# Fitting a minibinder to a phosphatase loop

A phenylalanine stands on a loop of our target, a low molecular weight phosphatase family protein from Clostridia, between a leucine and a proline.

Target: MNTFDKVIFVCNGNTCRSPMAATVMANLKQDIISESRGMVVLFPEPYNPKAVAVAAKHNMIIPNNSAKQLLNEDFGNDTLVLAMNSHMKQKIYDEYSEAINVYTLSEYAGEPEQDIKDPYGKGIEEYNACFEMICRLVGKVAEYLDGLSEEKEDKGEEQ

Starting minibinder: QEAMSEEEILEHIREHFEPRLEELIKDNPDNSDYRSLLEKLLKAKNTDEIYEIQDEVIELYQSQ

A model of the two together, with the target as the first chain:
């Protein structure tokens, strides 16, 4: 199936990159549910304050949620899963029996060699650079998904 | 209604953290680093130590 009702962004801890990505997608595309998960969530901690601050600087509000572990029940035919890098994508397929529709954010954006550096433990400047990269890549994904929706509408009977 | 004590926060975090670390140990039985991190978790006395242990677990997980 070429269309999705939901996109789930996945990073390791679900406190930095994936909440930023989900927030950007939610601001760009209202006809898809945008969520985020972590590969290793040891306890439900709040999102990183630097990520929240950088998003707010760009006029985007990251919801006040806690980190959530990626689970087998999160996968489905109508759900797109975008991991932060190829190693994470591979681990998802290795560790989750229900894994389907898993890609890296960069490859799905058409930039398969683009690395998204982990800003954790670094300063606000690194968080801002990460956020801007995510905006660009998620922007490309949103445009691609809009194109699929337009093709589906054009092929649907209307007359 | 107010903030939990630090002891209550530690117990709340351990309740979530300990089972997850035990899963990592089970899935990586030959890796003594996960077992060492569980011992640190059981001895942790404040939330700063908990966050340090979390960082170590995540780094170890990412390296595999």

The binder meets this residue, F43, and its neighbors with helices 1 and 3. Every structure and binding change here is predicted by a model, not measured. Each design is compared with the incumbent, the best so far. Substitutions always belong to the binder.

## Design 1

Problem: Binder R20 hydrogen-bonds to target Q69 and the V41 backbone; binder Y61 touches target M39, V40 and K91 and hydrogen-bonds to E95. Any predicted benefit from R20->K + Y61->E?

Solution: None, the pair is a liability. The model cannot place this binder reliably, so contacts offer no explanation.

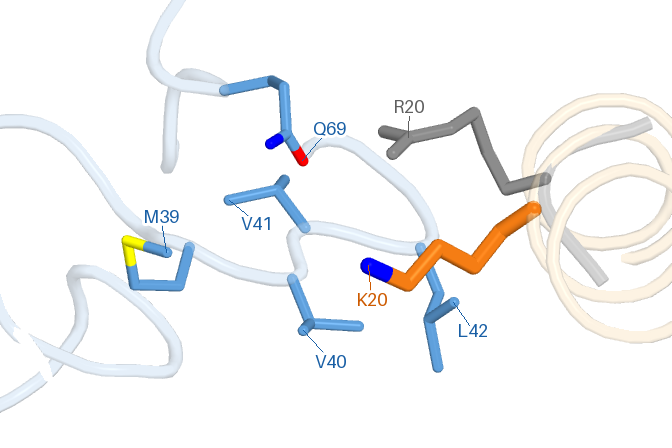
R20->K overlaid on the earlier pose near target V41, L42 and Q69, with the old side chain gray, the new orange and target residues blue. Dashes in these pictures mark polar contacts in a single prediction; a bond that most other predictions lack is treated as absent in the text.

## Design 2

Problem: Binder Q54 lies against target L42 and F43 and hydrogen-bonds to E45. Does Q54->E push predicted affinity up or down?

Solution: Neither, it seems. We might expect repulsion from E45, but the pose is too uncertain to tell.

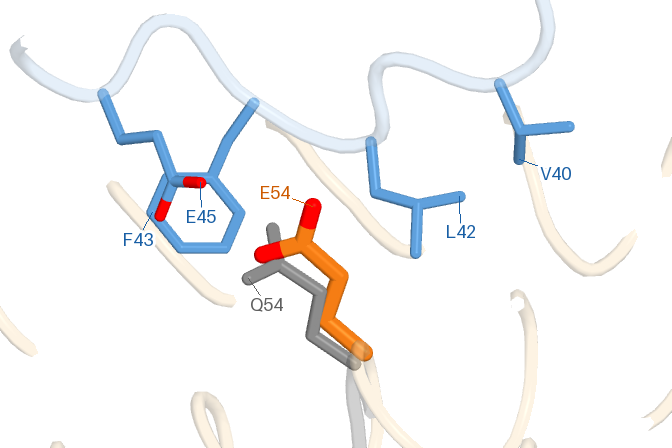
Q54->E overlaid on the earlier pose near target L42, F43 and E45.

## Design 3

Problem: Is R20->G, removing the side chain that reaches target V41, L42 and Q69, likely to strengthen binding?

Solution: No, it is probably neutral. The binder docks differently, with G20 grazing target P46, so we learn little about arginine's original role.

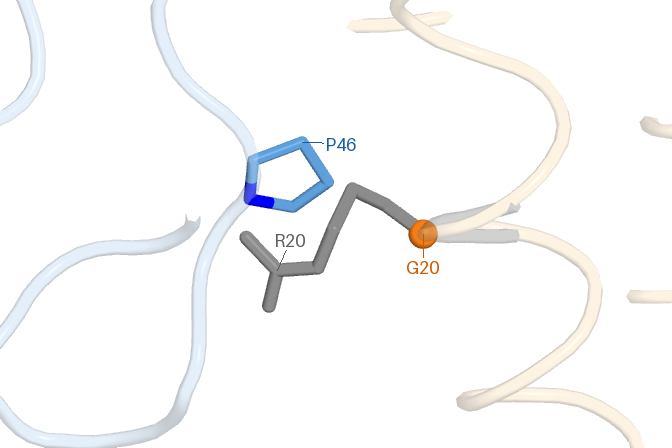
R20->G near target P46, with the old binder overlaid on the new pose.

## Design 4

Problem: Y61->N replaces the ring lying among target M39, V40, K91 and E95. Should the binder stick better?

Solution: No, predicted binding worsens. No reliable pose emerges, though a small polar amide plausibly suits M39 and V40 poorly.

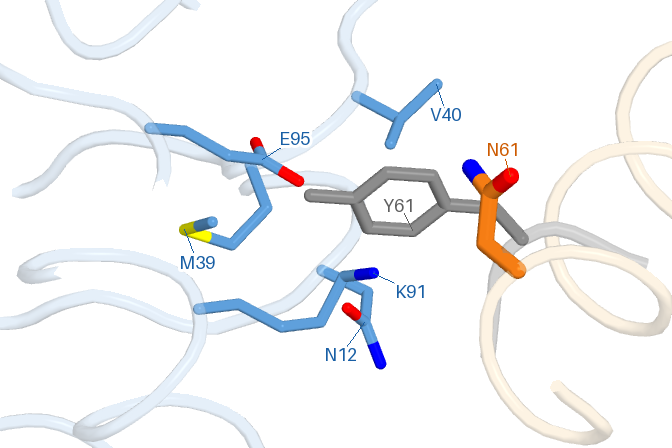
Y61->N overlaid on the earlier pose near target M39, V40, K91 and E95.

## Design 5

Problem: Binder Q62, on helix 3, touches target N12. Does Q62->M leave predicted binding intact?

Solution: Yes, and greatly improves it. M62 nestles against target M39 and M88, and its backbone hydrogen-bonds to H87. Binder I58 gains target N12, while Y61 loses its E95 bond. A flexible, nonpolar chain probably suits this methionine-rich patch. This becomes the incumbent.

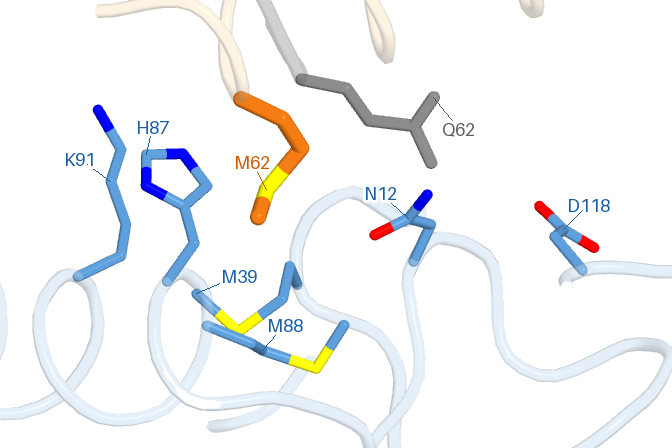
Q62->M among target N12, M39, H87 and M88.

## Design 6

Problem: Binder I13 touches target F43, and Y61 now rests on target V40 and K91. Any predicted benefit from I13->M + Y61->V?

Solution: No, together they hurt. M13 keeps F43, and V61 keeps V40 and a backbone bond to K91. Binder I58 loses target N12 and M62 loses M88, which may explain the decline, but neither substitution is isolated.

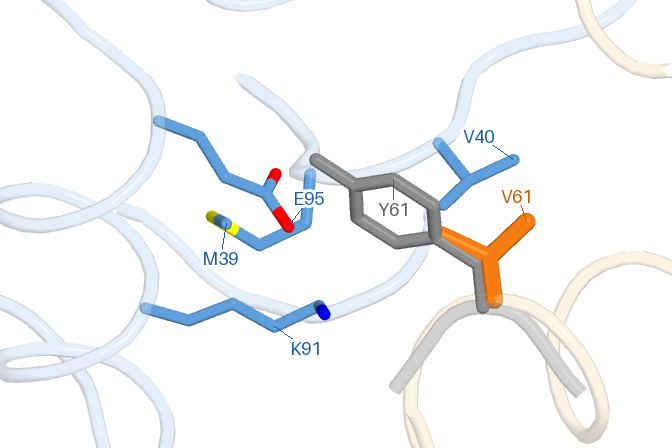
Y61->V near target V40 and K91.

## Design 7

Problem: Binder N46 sits in a loop without lasting target contact, while Q54 hydrogen-bonds to target E45. Which way does N46->S + Q54->K move predicted affinity?

Solution: Up. K54 retains L42 and F43, forms a salt bridge with E45 and hydrogen-bonds to target Y120; binder Y61 regains its E95 bond. S46 stays uninvolved, so lysine's greasy stem and charged tip are the likelier cause, though untested alone. Both substitutions enter the incumbent.

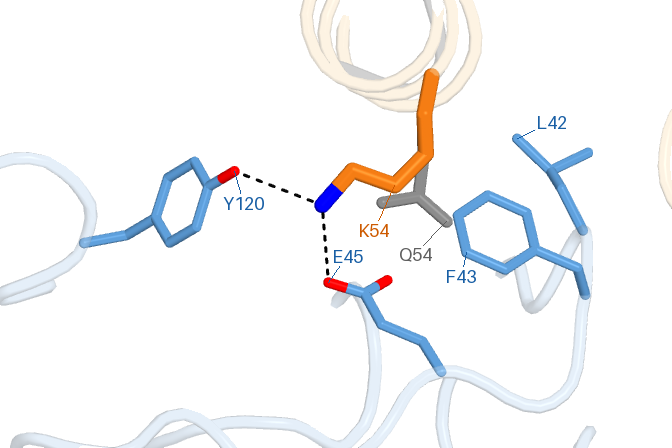
Q54->K beside target L42, F43, E45 and Y120.

## Design 8

Problem: Binder Y51 touches target F43 and E45; M62 touches target N12, M39 and K91, with a backbone bond to H87. Is Y51->M + M62->K likely to strengthen binding?

Solution: No, it probably weakens it greatly. The binder relocates, putting M51 against target N48, P49 and K50, while K62 only brushes L42. A positive charge near target K91 may disfavor the original pose, as may losing the ring.

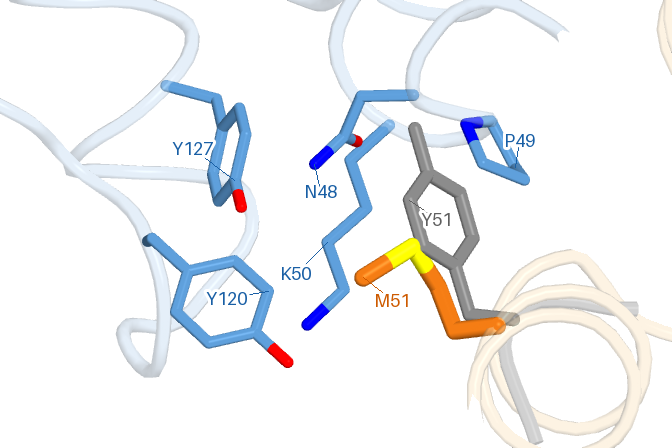
Y51->M near target N48, P49 and K50, with the old binder overlaid on the new pose.

## Design 9

Problem: M62->N changes only the residue against target N12, M39 and K91. Does the modelled binder hold on better?

Solution: No, worse. N62 just skims target N12 and H87. Like the original glutamine, it presumably lacks the nonpolar reach to engage M39.

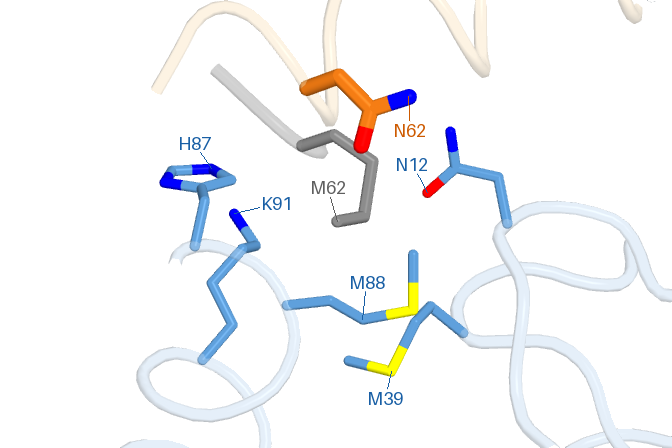
M62->N near target N12, M39 and H87.

## Design 10

Problem: On helix 1, binder F17 covers target L42 and F43, and R20 bonds to target V41 and Q69. Does predicted binding survive F17->L + R20->S?

Solution: No, it is severely impaired. L17 reaches only L42, and S20 scarcely touches that residue. Losing both the aromatic contact and the hydrogen bonds probably loosens this helix's grip.

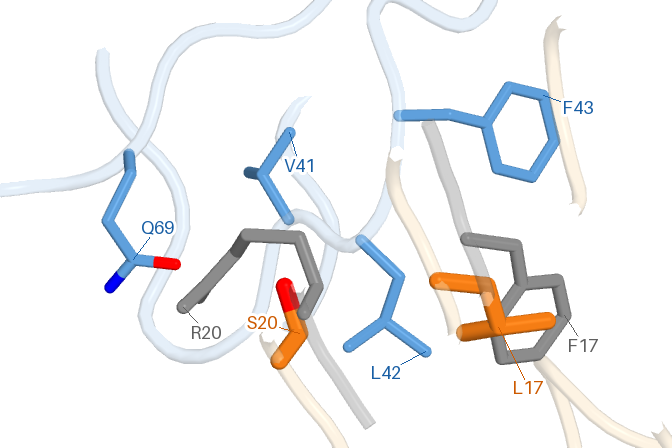
F17->L + R20->S near target V41, L42, F43 and Q69.

## Design 11

Problem: Binder Y51 lies against target F43 and E45, and Y61 hydrogen-bonds to target E95. Any predicted gain from Y51->L + Y61->F?

Solution: None, they are a liability. L51 keeps both neighbors, but F61 loses M39 and, lacking a hydroxyl, the E95 bond. Helix 1 contacts also shift: binder H16 and F17 leave target F43, while I9 and H12 arrive. The cause is unresolved.

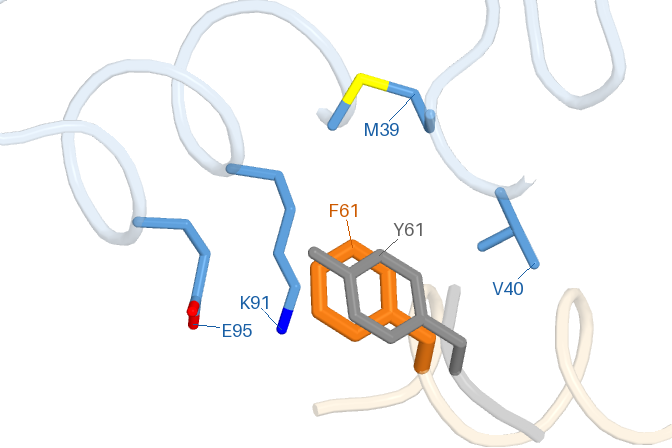
Y61->F near target V40, K91 and E95.

## Design 12

Problem: Binder F17 covers target L42 and F43, and D55 hydrogen-bonds to target Y120. Does F17->I + D55->K raise or lower predicted affinity?

Solution: It lowers it. I17 keeps both partners, but K55 finds none, and binder K54 loses F43 and its own Y120 bond. Lysine cannot accept a hydrogen bond as aspartate does, so releasing Y120 is a plausible cost.

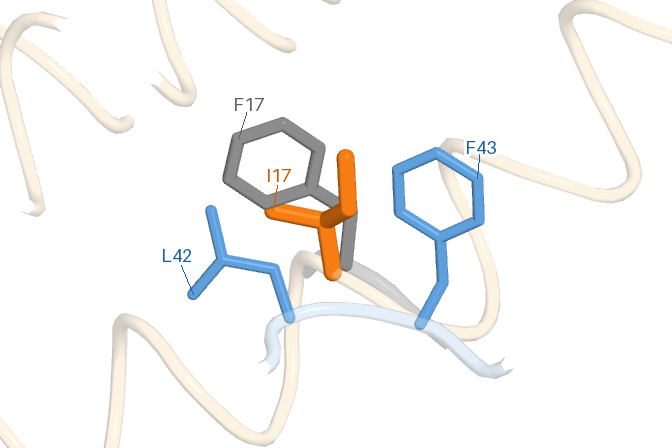
F17->I beside target L42 and F43.

## Design 13

Problem: Binder L24 only grazes target L42, while Y61 bonds to target E95. Is L24->G + Y61->F likely to tighten binding?

Solution: No, it is probably neutral. G24 makes no lasting contact, the E95 bond disappears, and helix 1 shifts as in design 11. That bond looks dispensable, hinting that Y51->L contributed to the earlier decline.

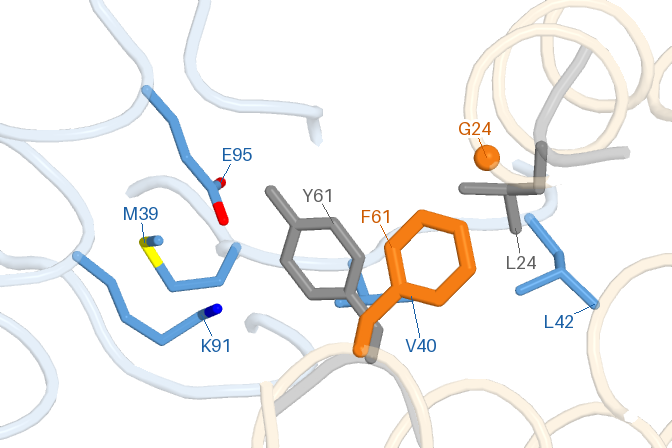
L24->G + Y61->F near target V40, L42, K91 and E95.

## Design 14

Problem: F17->N + R20->I replaces the ring on target L42 and F43 and the arginine bonded to V41 and Q69. Should the binder stick better?

Solution: No, predicted binding is much worse. N17 disengages, I20 makes only glancing contacts, and binder H16 and K54 lose F43. A polar residue at 17 probably covers this hydrophobic loop poorly, though its share is uncertain.

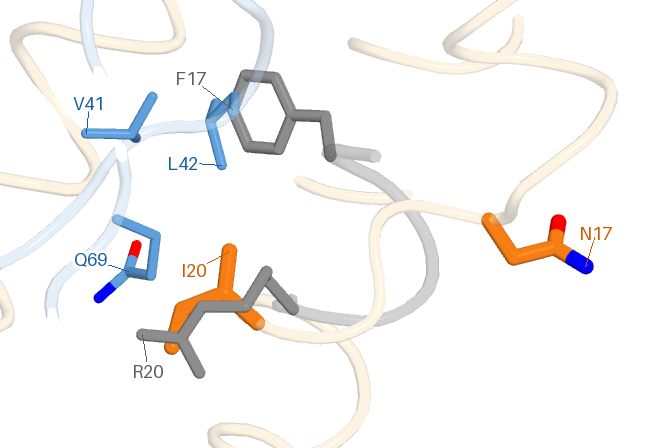
F17->N + R20->I near target V41, L42 and Q69, with the old binder overlaid on the new pose.

## Design 15

Problem: Binder I50 touches target F43, and I58 touches target N12 and V40. Does I50->V + I58->M leave predicted binding intact?

Solution: Yes, essentially untouched. The shorter V50 loses F43, while M58 keeps both partners. These positions seem to tolerate modest hydrophobic swaps.

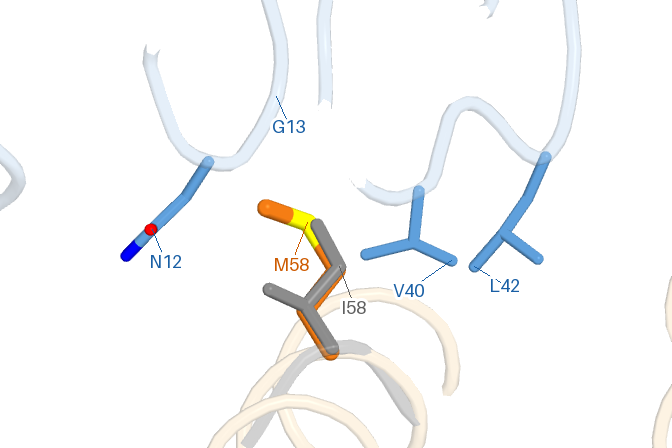
I58->M near target N12 and V40.

## Design 16

Problem: Binder R20 bonds to target V41 and Q69, and I58 meets target N12 and V40. Any predicted benefit from R20->E + I58->L?

Solution: None, this is a large liability. L58 keeps its partners and adds L42; E20 retains only L42. Charge reversal is the likelier culprit, since glutamate would face a backbone carbonyl unfavorably, but it is not isolated.

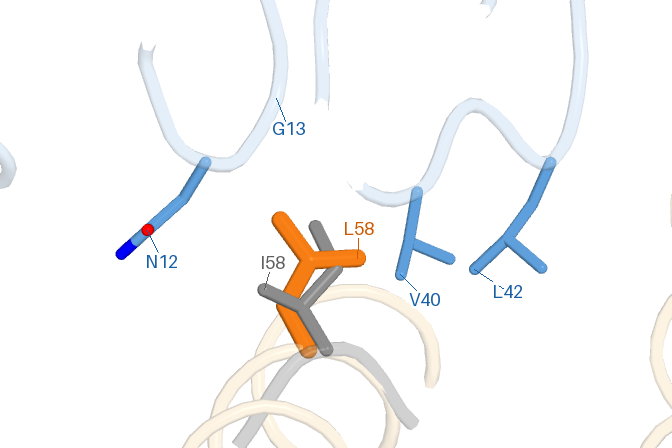
I58->L near target N12, V40 and L42.

## Design 17

Problem: Binder R20 bonds to target V41 and Q69; Y61 touches target M39, V40 and K91 and bonds to E95. Does R20->K + Y61->V push predicted affinity up or down?

Solution: Up, and both enter the incumbent. K20 keeps only L42, V61 keeps V40 and its backbone bond to K91, and binder M62 gains V40. The smaller valine may let methionine settle closer, but the contacts do not fully explain the gain. Each substitution appeared earlier in a losing pair, so context seems to matter.

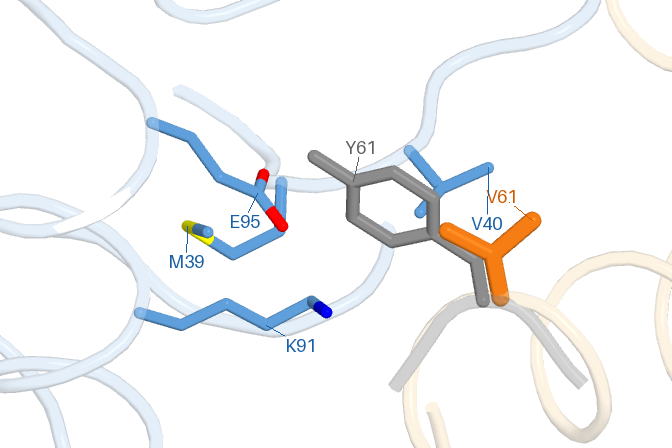
Y61->V near target M39, V40 and K91.

## Design 18

Problem: Binder E39, on helix 2, has no lasting target contact. Is E39->D likely to strengthen binding?

Solution: No, it is probably neutral. D39 keeps the charge and likewise stays clear of the target.

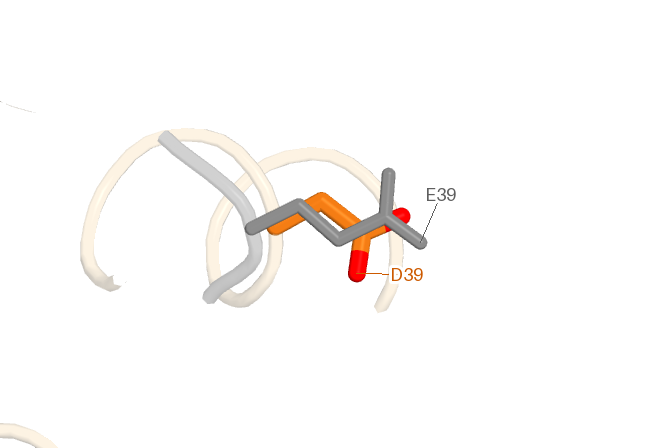
E39->D, with no target residue close enough to draw.

## What the target wants

Design 17 is the best overall, carrying R20->K, N46->S, Q54->K, Y61->V and Q62->M. Its interface is confidently modelled, and its predicted binding is far better than the start's.

Final minibinder: QEAMSEEEILEHIREHFEPKLEELIKDNPDNSDYRSLLEKLLKAKSTDEIYEIKDEVIELVMSQ

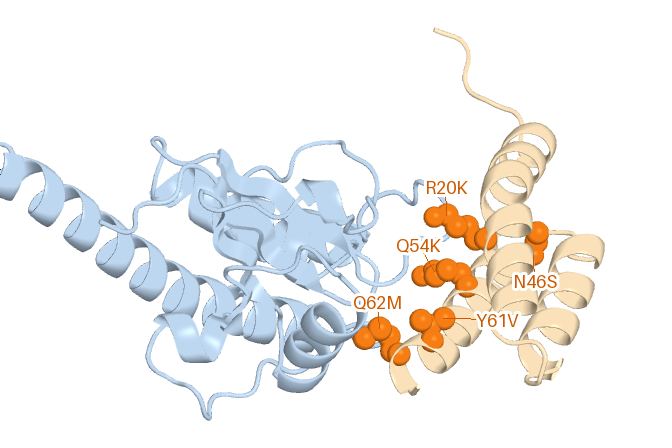
The final complex, target pale blue and binder pale orange, with side chains changed from the start as orange spheres.

The predictions favor hydrophobic and aromatic cover for target L42 and F43, supplied by binder I13, H16, F17, I50, Y51 and V57. They favor lysine at 54 to pair with target E45, and a hydrogen-bond acceptor, D55, beside target Y120. Around target M39 and V40 they favor nonpolar side chains: I58, V61 and above all M62, the clearest single gain. Binder position 20 does best with a long, positive side chain along target L42, although arginine's hydrogen bonds appear dispensable.

The predictions disfavor polar replacements for M62 and asparagine at 61. With less certainty, because these came in pairs, they also disfavor glutamate at 20 or 61, lysine at 55, and giving up the rings at 17 and 51.